# Designing an antibody against a PC4-domain protein

The surface this antibody Fv covers combines a long helical face with neighbouring strands and loops. It belongs to a transcriptional coactivator p15 (PC4) C-terminal domain-containing protein from Lacipirellulaceae.

Target: MSTETTKNRPAAEIRGMNGLKATIWSDSTDTGGVRYSVQIARTYRKDDQFHDTNYFGPSELLQAAHLASRAYDKIVELRAEQRQRDQDFG

Starting design: VH: QVQLQQPGAELVMPGASVKLSCKASGYTSTYLSMHWVKQRPGEGLEWIGEIIPKIGITNDNQKFKGKATLTVDKSSSTAYMQLSSLTSEDSAVYYCARGAETLDGDIPMAYWGQGTSVTVSS VL: DIQMTQSPSSLSASLGGKVTITCKASQDIRNELAWYQHKPGKGPRLLIHYASRLQPGIPSRFSGSGSGRDYSFSISNLEPVDIATYYCLQDLIQATFGAGTKLELK

This is the structural model for those sequences.
Amino acid sequence: MSTETTKNRPAAEIRGMNGLKATIWSDSTDTGGVRYSVQIARTYRKDDQFHDTNYFGPSELLQAAHLASRAYDKIVELRAEQRQRDQDFG
Amino acid sequence: QVQLQQPGAELVMPGASVKLSCKASGYTSTYLSMHWVKQRPGEGLEWIGEIIPKIGITNDNQKFKGKATLTVDKSSSTAYMQLSSLTSEDSAVYYCARGAETLDGDIPMAYWGQGTSVTVSS
Amino acid sequence: DIQMTQSPSSLSASLGGKVTITCKASQDIRNELAWYQHKPGKGPRLLIHYASRLQPGIPSRFSGSGSGRDYSFSISNLEPVDIATYYCLQDLIQATFGAGTKLELK
Repeated sequence: MSTETTKNRPAAEIRGMNGLKATIWSDSTDTGGVRYSVQIARTYRKDDQFHDTNYFGPSELLQAAHLASRAYDKIVELRAEQRQRDQDFG
Repeated sequence: QVQLQQPGAELVMPGASVKLSCKASGYTSTYLSMHWVKQRPGEGLEWIGEIIPKIGITNDNQKFKGKATLTVDKSSSTAYMQLSSLTSEDSAVYYCARGAETLDGDIPMAYWGQGTSVTVSS
Repeated sequence: DIQMTQSPSSLSASLGGKVTITCKASQDIRNELAWYQHKPGKGPRLLIHYASRLQPGIPSRFSGSGSGRDYSFSISNLEPVDIATYYCLQDLIQATFGAGTKLELK
């Protein structure tokens, strides 16, 4: 048994301005379906390196809402593409 | 698909302002940024800033603060950049550019206009 | 601000040959790097995004690689239509172009 966690690759990444992004994760369910989840984060610079935070100032809130809407629409698209692949493969 | 139309040339006087346009046609999302890029004769590309039409928020290069102001008219699918207090340093080709959405993410500046040549005459 | 150092500033190469252009970022840009071709009188053309992802319709003789701060772009089997200036772009935070590389054929 490995003690290392297996890293999941994002299903999609959606960019805002000034380091804001939405990352869409996918996981298989016990019944073979797909569950999506979303992380909205802000990348910022500190000491010549970039870091991520889930805290937003007031000026970033409209972008965060924008990213949430885009992420929802992307998940709808991802589900439609999965159904098409299942039909073609199956 | 997406086409970005820009006027070919603008001749302007020093000290004046000019408002450059970029009209999008074809499939155009109001969610994606419209970018503006400057190129002086014999020089490279320089990013000016971007604006998201849906929400009107801008992200501007500090070098162009006070020089360039980005706006949009969503009803006509047209982005604008106003250049103020024109000098010979502002004589350049100005491009607009837009990203693209794909299934797994956004592509930066995938579609470009042909550029507007601004000449500031003395 | 993130600075992009693009090298070389100009290249001469033979038809059928291979060239490599590099861009170095002042800090880790997490593969948020694109490559553009620019010919006089036209808007730039996107070739590669996310360091290595080739755009649809771009010939496979164009390639990109790298990570962190260090990125490379190559053209193999050079053709006359490849005469252009090439730019890298980082867009992790804001956007910054490299200074460009002018490609000429011998």

Antibody residues carry H: (heavy) or L: (light) and are numbered sequentially along each chain; target residues have no prefix. All structures and outcomes here are computed predictions of the interface, not measurements. Each variant is compared with the baseline, the best design so far.

## CDR-H3 and the M17 patch

Q: H:D106 forms a salt bridge with R70 and a hydrogen bond to the R15 backbone. What does H:D106→W do?

A: Predicted affinity falls sharply, and no reliable pose emerges. A bulky, neutral ring probably cannot replace the carboxylate's polar interactions.

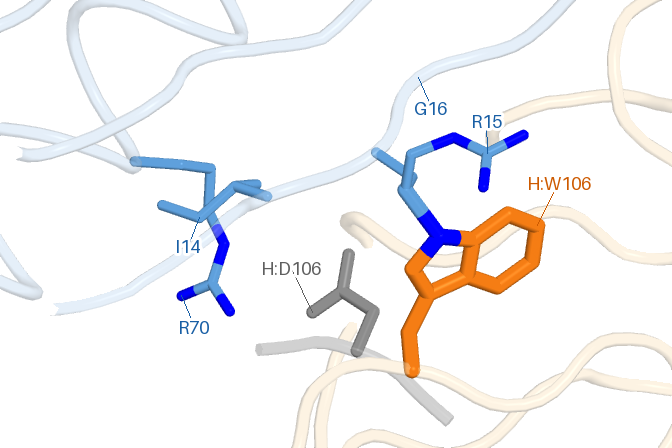
H:D106→W near I14, R15, G16 and R70, with the old side chain gray, the new one orange and target residues blue. In every panel, a dashed line is a polar contact in that particular model; only those that persist from model to model count as bonds in the text.

Q: How does H:D106→N fare between the same R15 backbone and R70?

A: Predicted affinity falls steeply, again with an uncertain pose. Asparagine keeps aspartate's size, so the negative charge appears to matter.

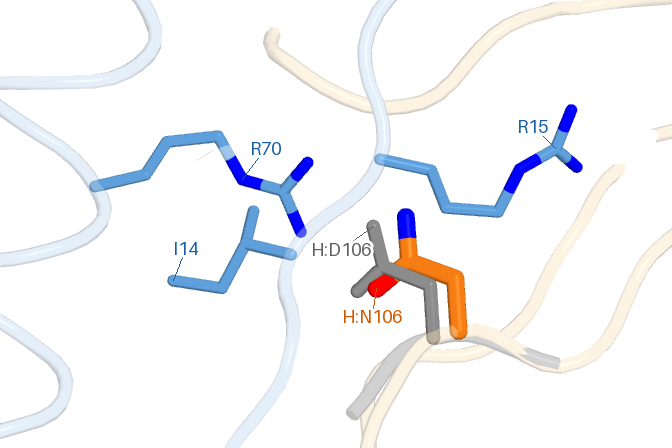
H:D106→N laid onto the earlier pose, beside I14, R15 and R70.

Q: H:L103 rests against E77, L78 and E81, and its backbone hydrogen-bonds to K74. What follows from H:L103→W?

A: There is a large fall in predicted affinity, and the complex cannot be modelled with confidence. Tryptophan may be too big for this patch of helix.

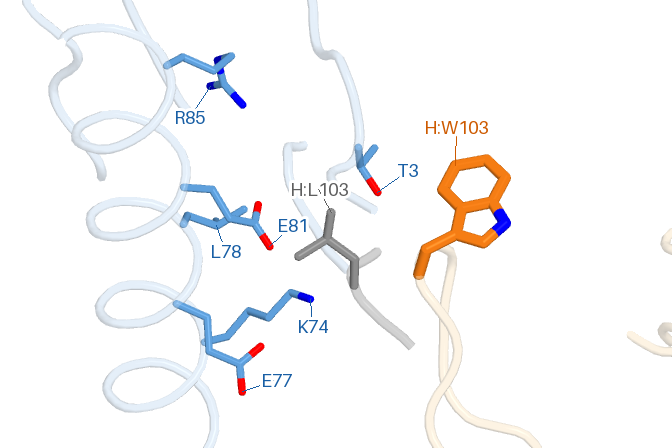
H:L103→W near K74, E77, L78 and E81.

Q: H:E50, in CDR-H2, lies against M17. What happens with H:E50→F?

A: Predicted affinity falls a long way, leaving no dependable pose. Aromatic rings often suit methionine, but this position may lack room or need a polar group.

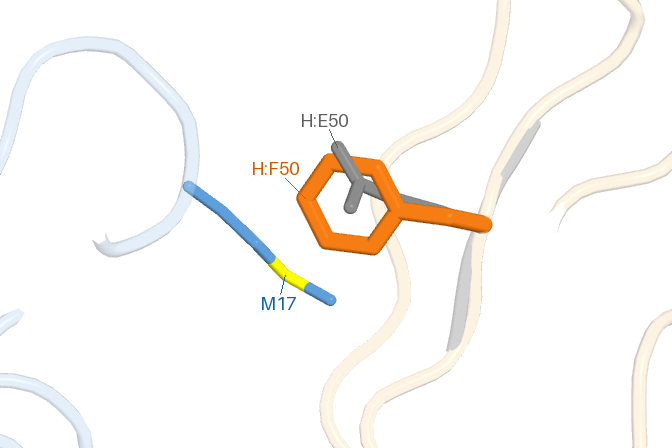
H:E50→F laid onto the earlier pose, beside M17.

Q: H:G105 only grazes A12 and E13. What does H:G105→R change?

A: Predicted affinity rises, and this variant becomes the baseline. Arginine lies against E13 and forms a salt bridge with it, while H:I57 gains contact with M17. The new contacts may help, or replacing a flexible glycine may steady the loop.

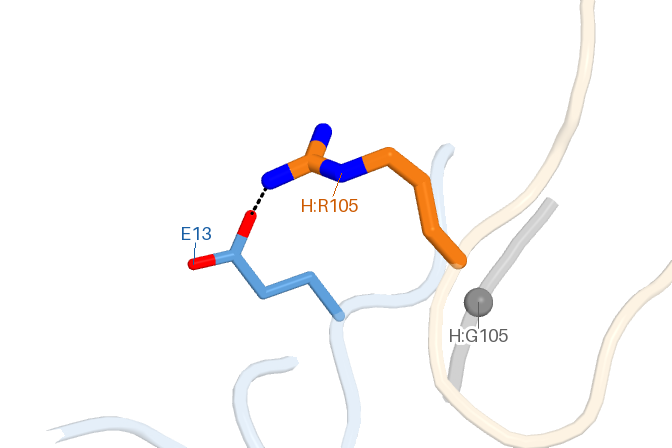
H:G105→R beside E13.

## The helical face

Q: H:I57 now touches both M17 and L62. How does H:I57→F compare?

A: Predicted affinity falls, so isoleucine stays. The ring contacts L62 and Q63 but not M17, and H:I55 loses Q63. Although H:E101 gains a salt bridge to K74, the larger side chain seems to fit its surroundings less well.

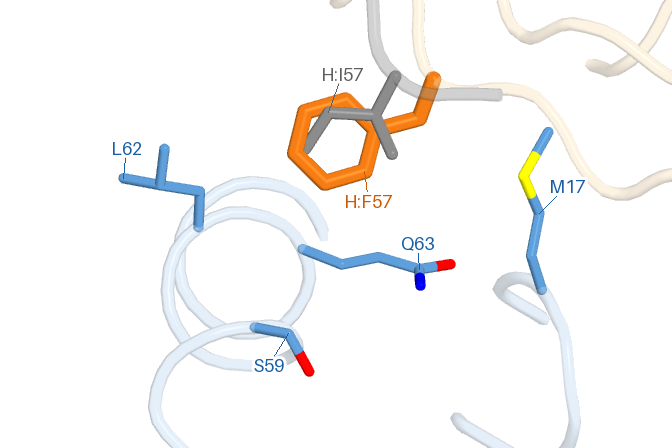
H:I57→F among M17, L62 and Q63.

Q: H:Y31 leans on H66 and R70, hydrogen-bonding to D73 and, through its backbone, to H66. What comes of H:Y31→D?

A: A rise in predicted affinity makes this the new baseline. Aspartate keeps the H66 and R70 contacts, though it sits near the similarly charged D73. H:E101 gains contact and a salt bridge with K74, while H:I57 loses M17. A smaller residue may settle more easily against the helix.

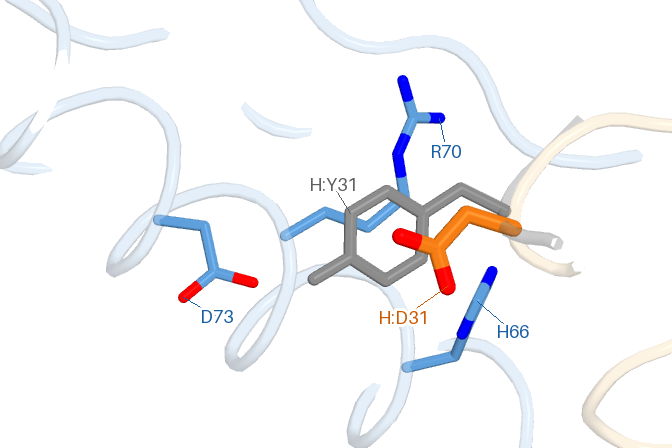
H:Y31→D beside H66, R70 and D73.

## Between strand and helix

Q: H:R105 contacts E13 and pairs with its charge. What is the effect of H:R105→D?

A: Predicted affinity is essentially unchanged, and arginine is kept. Aspartate sits near the negative E13 but finds a salt bridge with R15. With opposite charges side by side, this strand can apparently accommodate either.

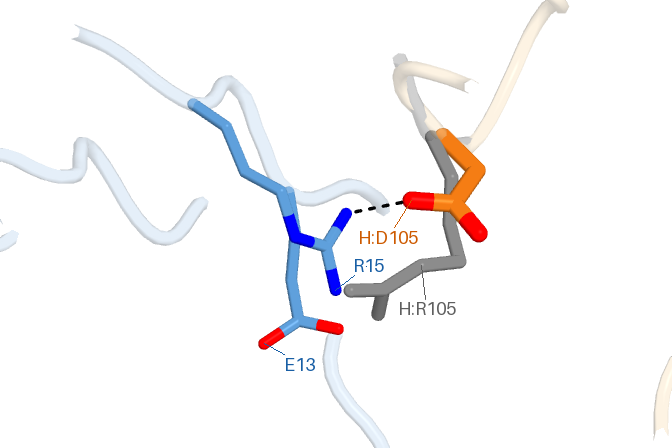
H:R105→D beside E13 and R15.

Q: H:S33 just brushes M17, and H:R105 pairs with E13. What do H:S33→Y and H:R105→Y do together?

A: Predicted affinity falls, and neither is kept. H:Y33 contacts G16 and M17 and hydrogen-bonds to the R15 backbone, while H:Y105 hardly reaches E13. Elsewhere, H:K54 loses H66 and L:Q27 loses its hydrogen bond to R45. The binder may have shifted, but this variant alone cannot show which substitution is responsible.

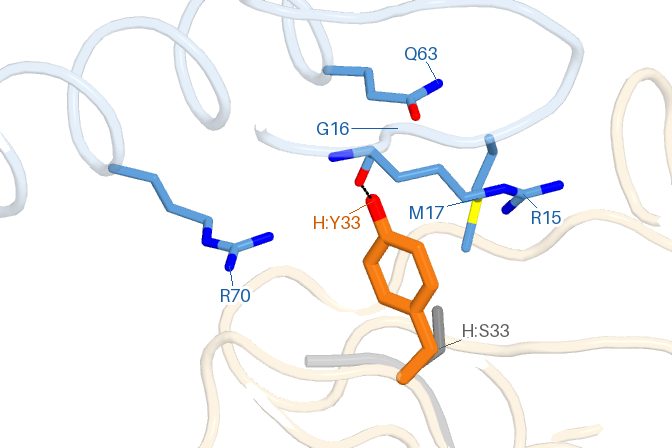
H:S33→Y near R15, G16 and M17.

Q: H:D31 touches H66 and R70, close to D73. What about H:D31→T?

A: Predicted affinity holds steady, so aspartate remains. Threonine keeps the H66 and R70 contacts without the charge repulsion. The earlier gain therefore probably owes more to removing tyrosine than to adding a charge.

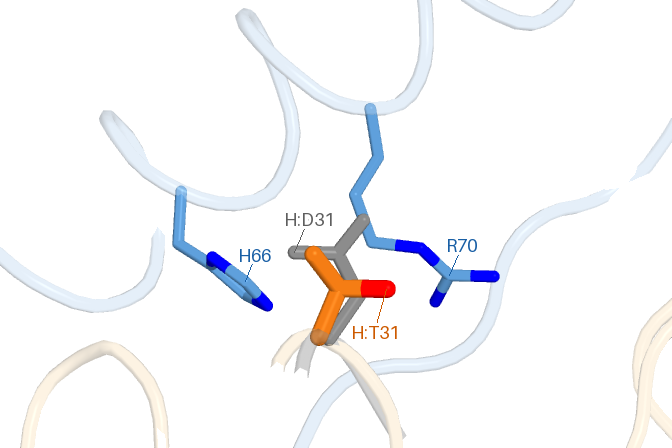
H:D31→T beside H66 and R70.

Q: H:R105 still has its salt bridge to E13. What does H:R105→Y do alone?

A: Predicted affinity stays about level, and the baseline stands. Tyrosine makes little contact with E13, so the salt bridge looks dispensable, and simply replacing glycine may be what helps. This also points to H:S33→Y as the likely cost in the tyrosine pair.

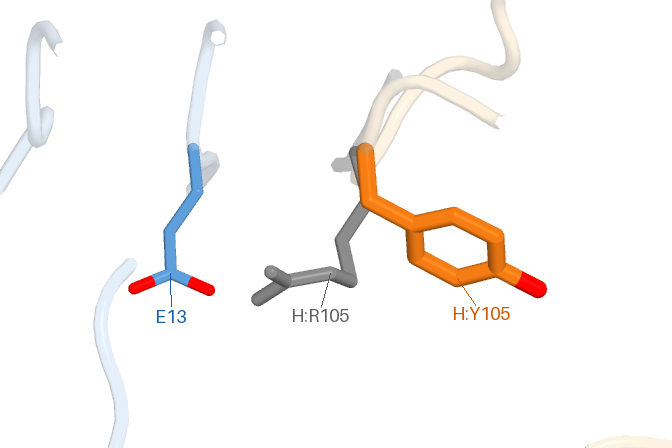
H:R105→Y beside E13.

## The light chain around F50

Q: L:R30 forms a salt bridge with D52 and a hydrogen bond to the F50 backbone, near the positive K21. How does L:R30→H fare?

A: Predicted affinity falls, and arginine stays. Histidine rests on F50 but makes neither polar interaction, and L:I2 loses F50. Arginine's reach and charge seem worth the proximity to K21.

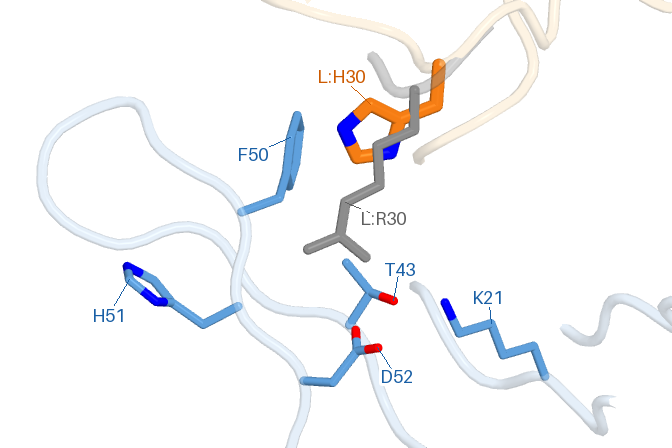
L:R30→H near K21, F50 and D52.

## The rim of the strand and its neighbours

Q: H:S33 barely meets M17, while H:E101 forms salt bridges with R70 and K74 near the negative E77. What follows from H:S33→N with H:E101→S?

A: Predicted affinity rises, and both enter the baseline. H:N33 hydrogen-bonds to the G16 backbone, H:S101 only skims R70 and K74, and H:I57 regains M17. The new hydrogen bond or relief from E77 could contribute, but neither substitution is tested alone.

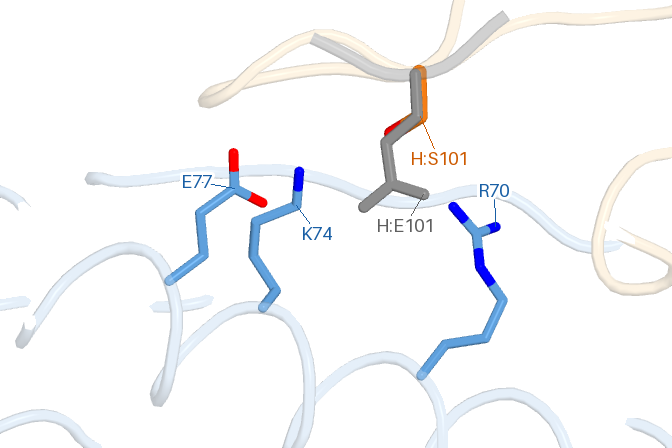
H:E101→S near R70, K74 and E77.

Q: H:E50 still lies against M17. What does H:E50→D do?

A: Predicted affinity hardly moves, so glutamate is retained. Aspartate keeps the M17 contact, although H:I57 loses its own. Either acid seems to fit where phenylalanine does not.

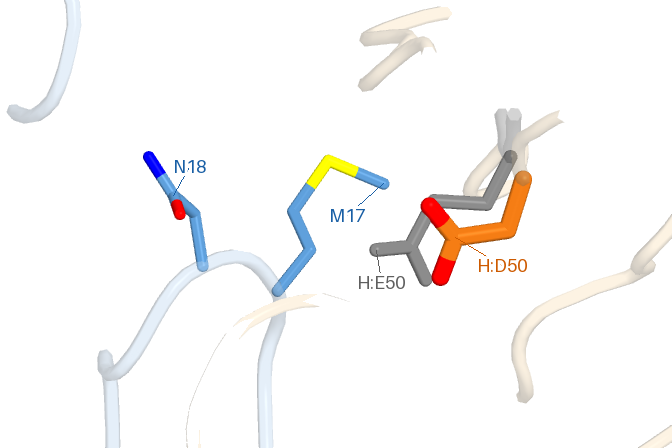
H:E50→D beside M17 and N18.

Q: H:D104 makes a backbone-to-backbone hydrogen bond with E13, and L:I93 touches Y44 and F50. What happens with H:D104→L and L:I93→P?

A: Predicted affinity falls, and the pair is dropped. H:L104 keeps the backbone bond, but L:P93 contacts N18 instead of the aromatic residues. L:Q27 loses F50, and hydrogen bonds from L:R30 to F50 and L:L92 to R15 disappear. Proline may disturb the light chain's fit, though the leucine could share responsibility.

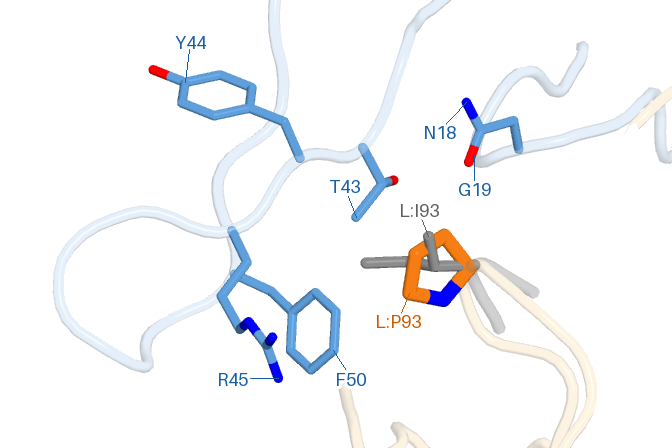
L:I93→P near N18, Y44 and F50.

Q: H:I51 scarcely contacts M17. H:D106 hydrogen-bonds to the E13 and R15 backbones, touches I14 and R15, and pairs with R70. What results from H:I51→M with H:D106→G?

A: Predicted affinity falls heavily, and the baseline stands. H:M51 remains marginal to the interface. H:G106 makes backbone hydrogen bonds with E13 and R15 but has no R70 salt bridge, and H:T102 and H:L103 lose their bonds to K74. Losing aspartate is the likelier cause, given the other substitutions there, although methionine is not tested separately.

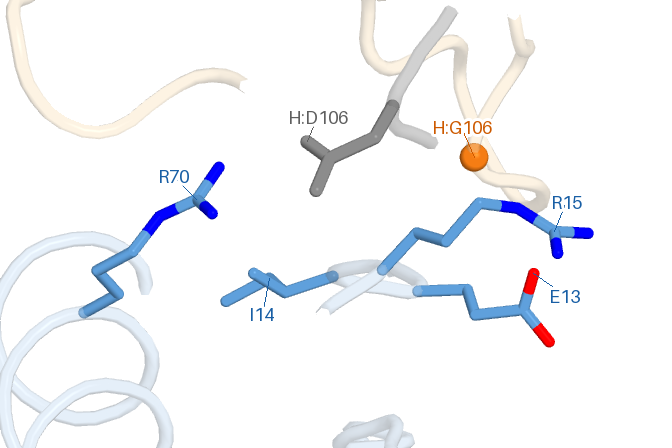
H:D106→G near E13, I14, R15 and R70.

## The resulting complex

The best design carries H:Y31→D, H:S33→N, H:E101→S and H:G105→R. Its predicted affinity is far above the starting design's, and its interface is modelled with confidence.

Final design: VH: QVQLQQPGAELVMPGASVKLSCKASGYTSTDLNMHWVKQRPGEGLEWIGEIIPKIGITNDNQKFKGKATLTVDKSSSTAYMQLSSLTSEDSAVYYCARGASTLDRDIPMAYWGQGTSVTVSS VL: DIQMTQSPSSLSASLGGKVTITCKASQDIRNELAWYQHKPGKGPRLLIHYASRLQPGIPSRFSGSGSGRDYSFSISNLEPVDIATYYCLQDLIQATFGAGTKLELK

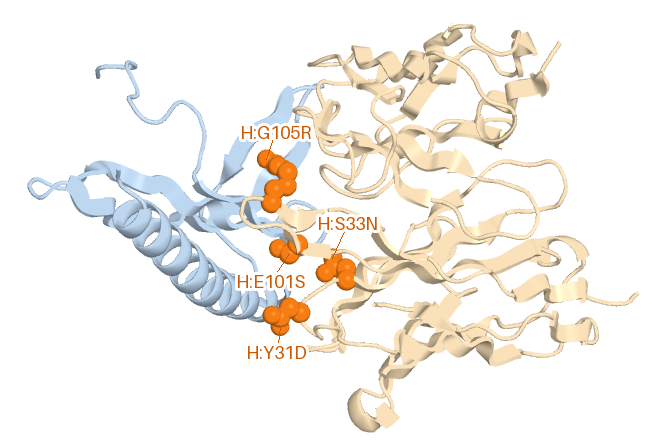
The whole final complex, with the target pale blue, the binder pale orange and side chains that differ from the start as orange spheres.

## What this target wants

The predictions favor aspartate at H:106, linking the R15 backbone to R70, and leucine at H:103 against E77, L78 and E81. Around M17, they favor an acid at H:50 and isoleucine at H:57. On the light chain, they favor arginine at L:30 to reach D52 and, less certainly, isoleucine at L:93 against Y44 and F50.

A small polar residue suits H:31, and arginine, aspartate and tyrosine serve about equally at H:105. Asparagine at H:33 and serine at H:101 are supported as a pair.

The predictions argue against removing the charge at H:106, shortening L:30 to histidine, or placing aromatic rings at H:50, H:57, H:103 and probably H:31 and H:33.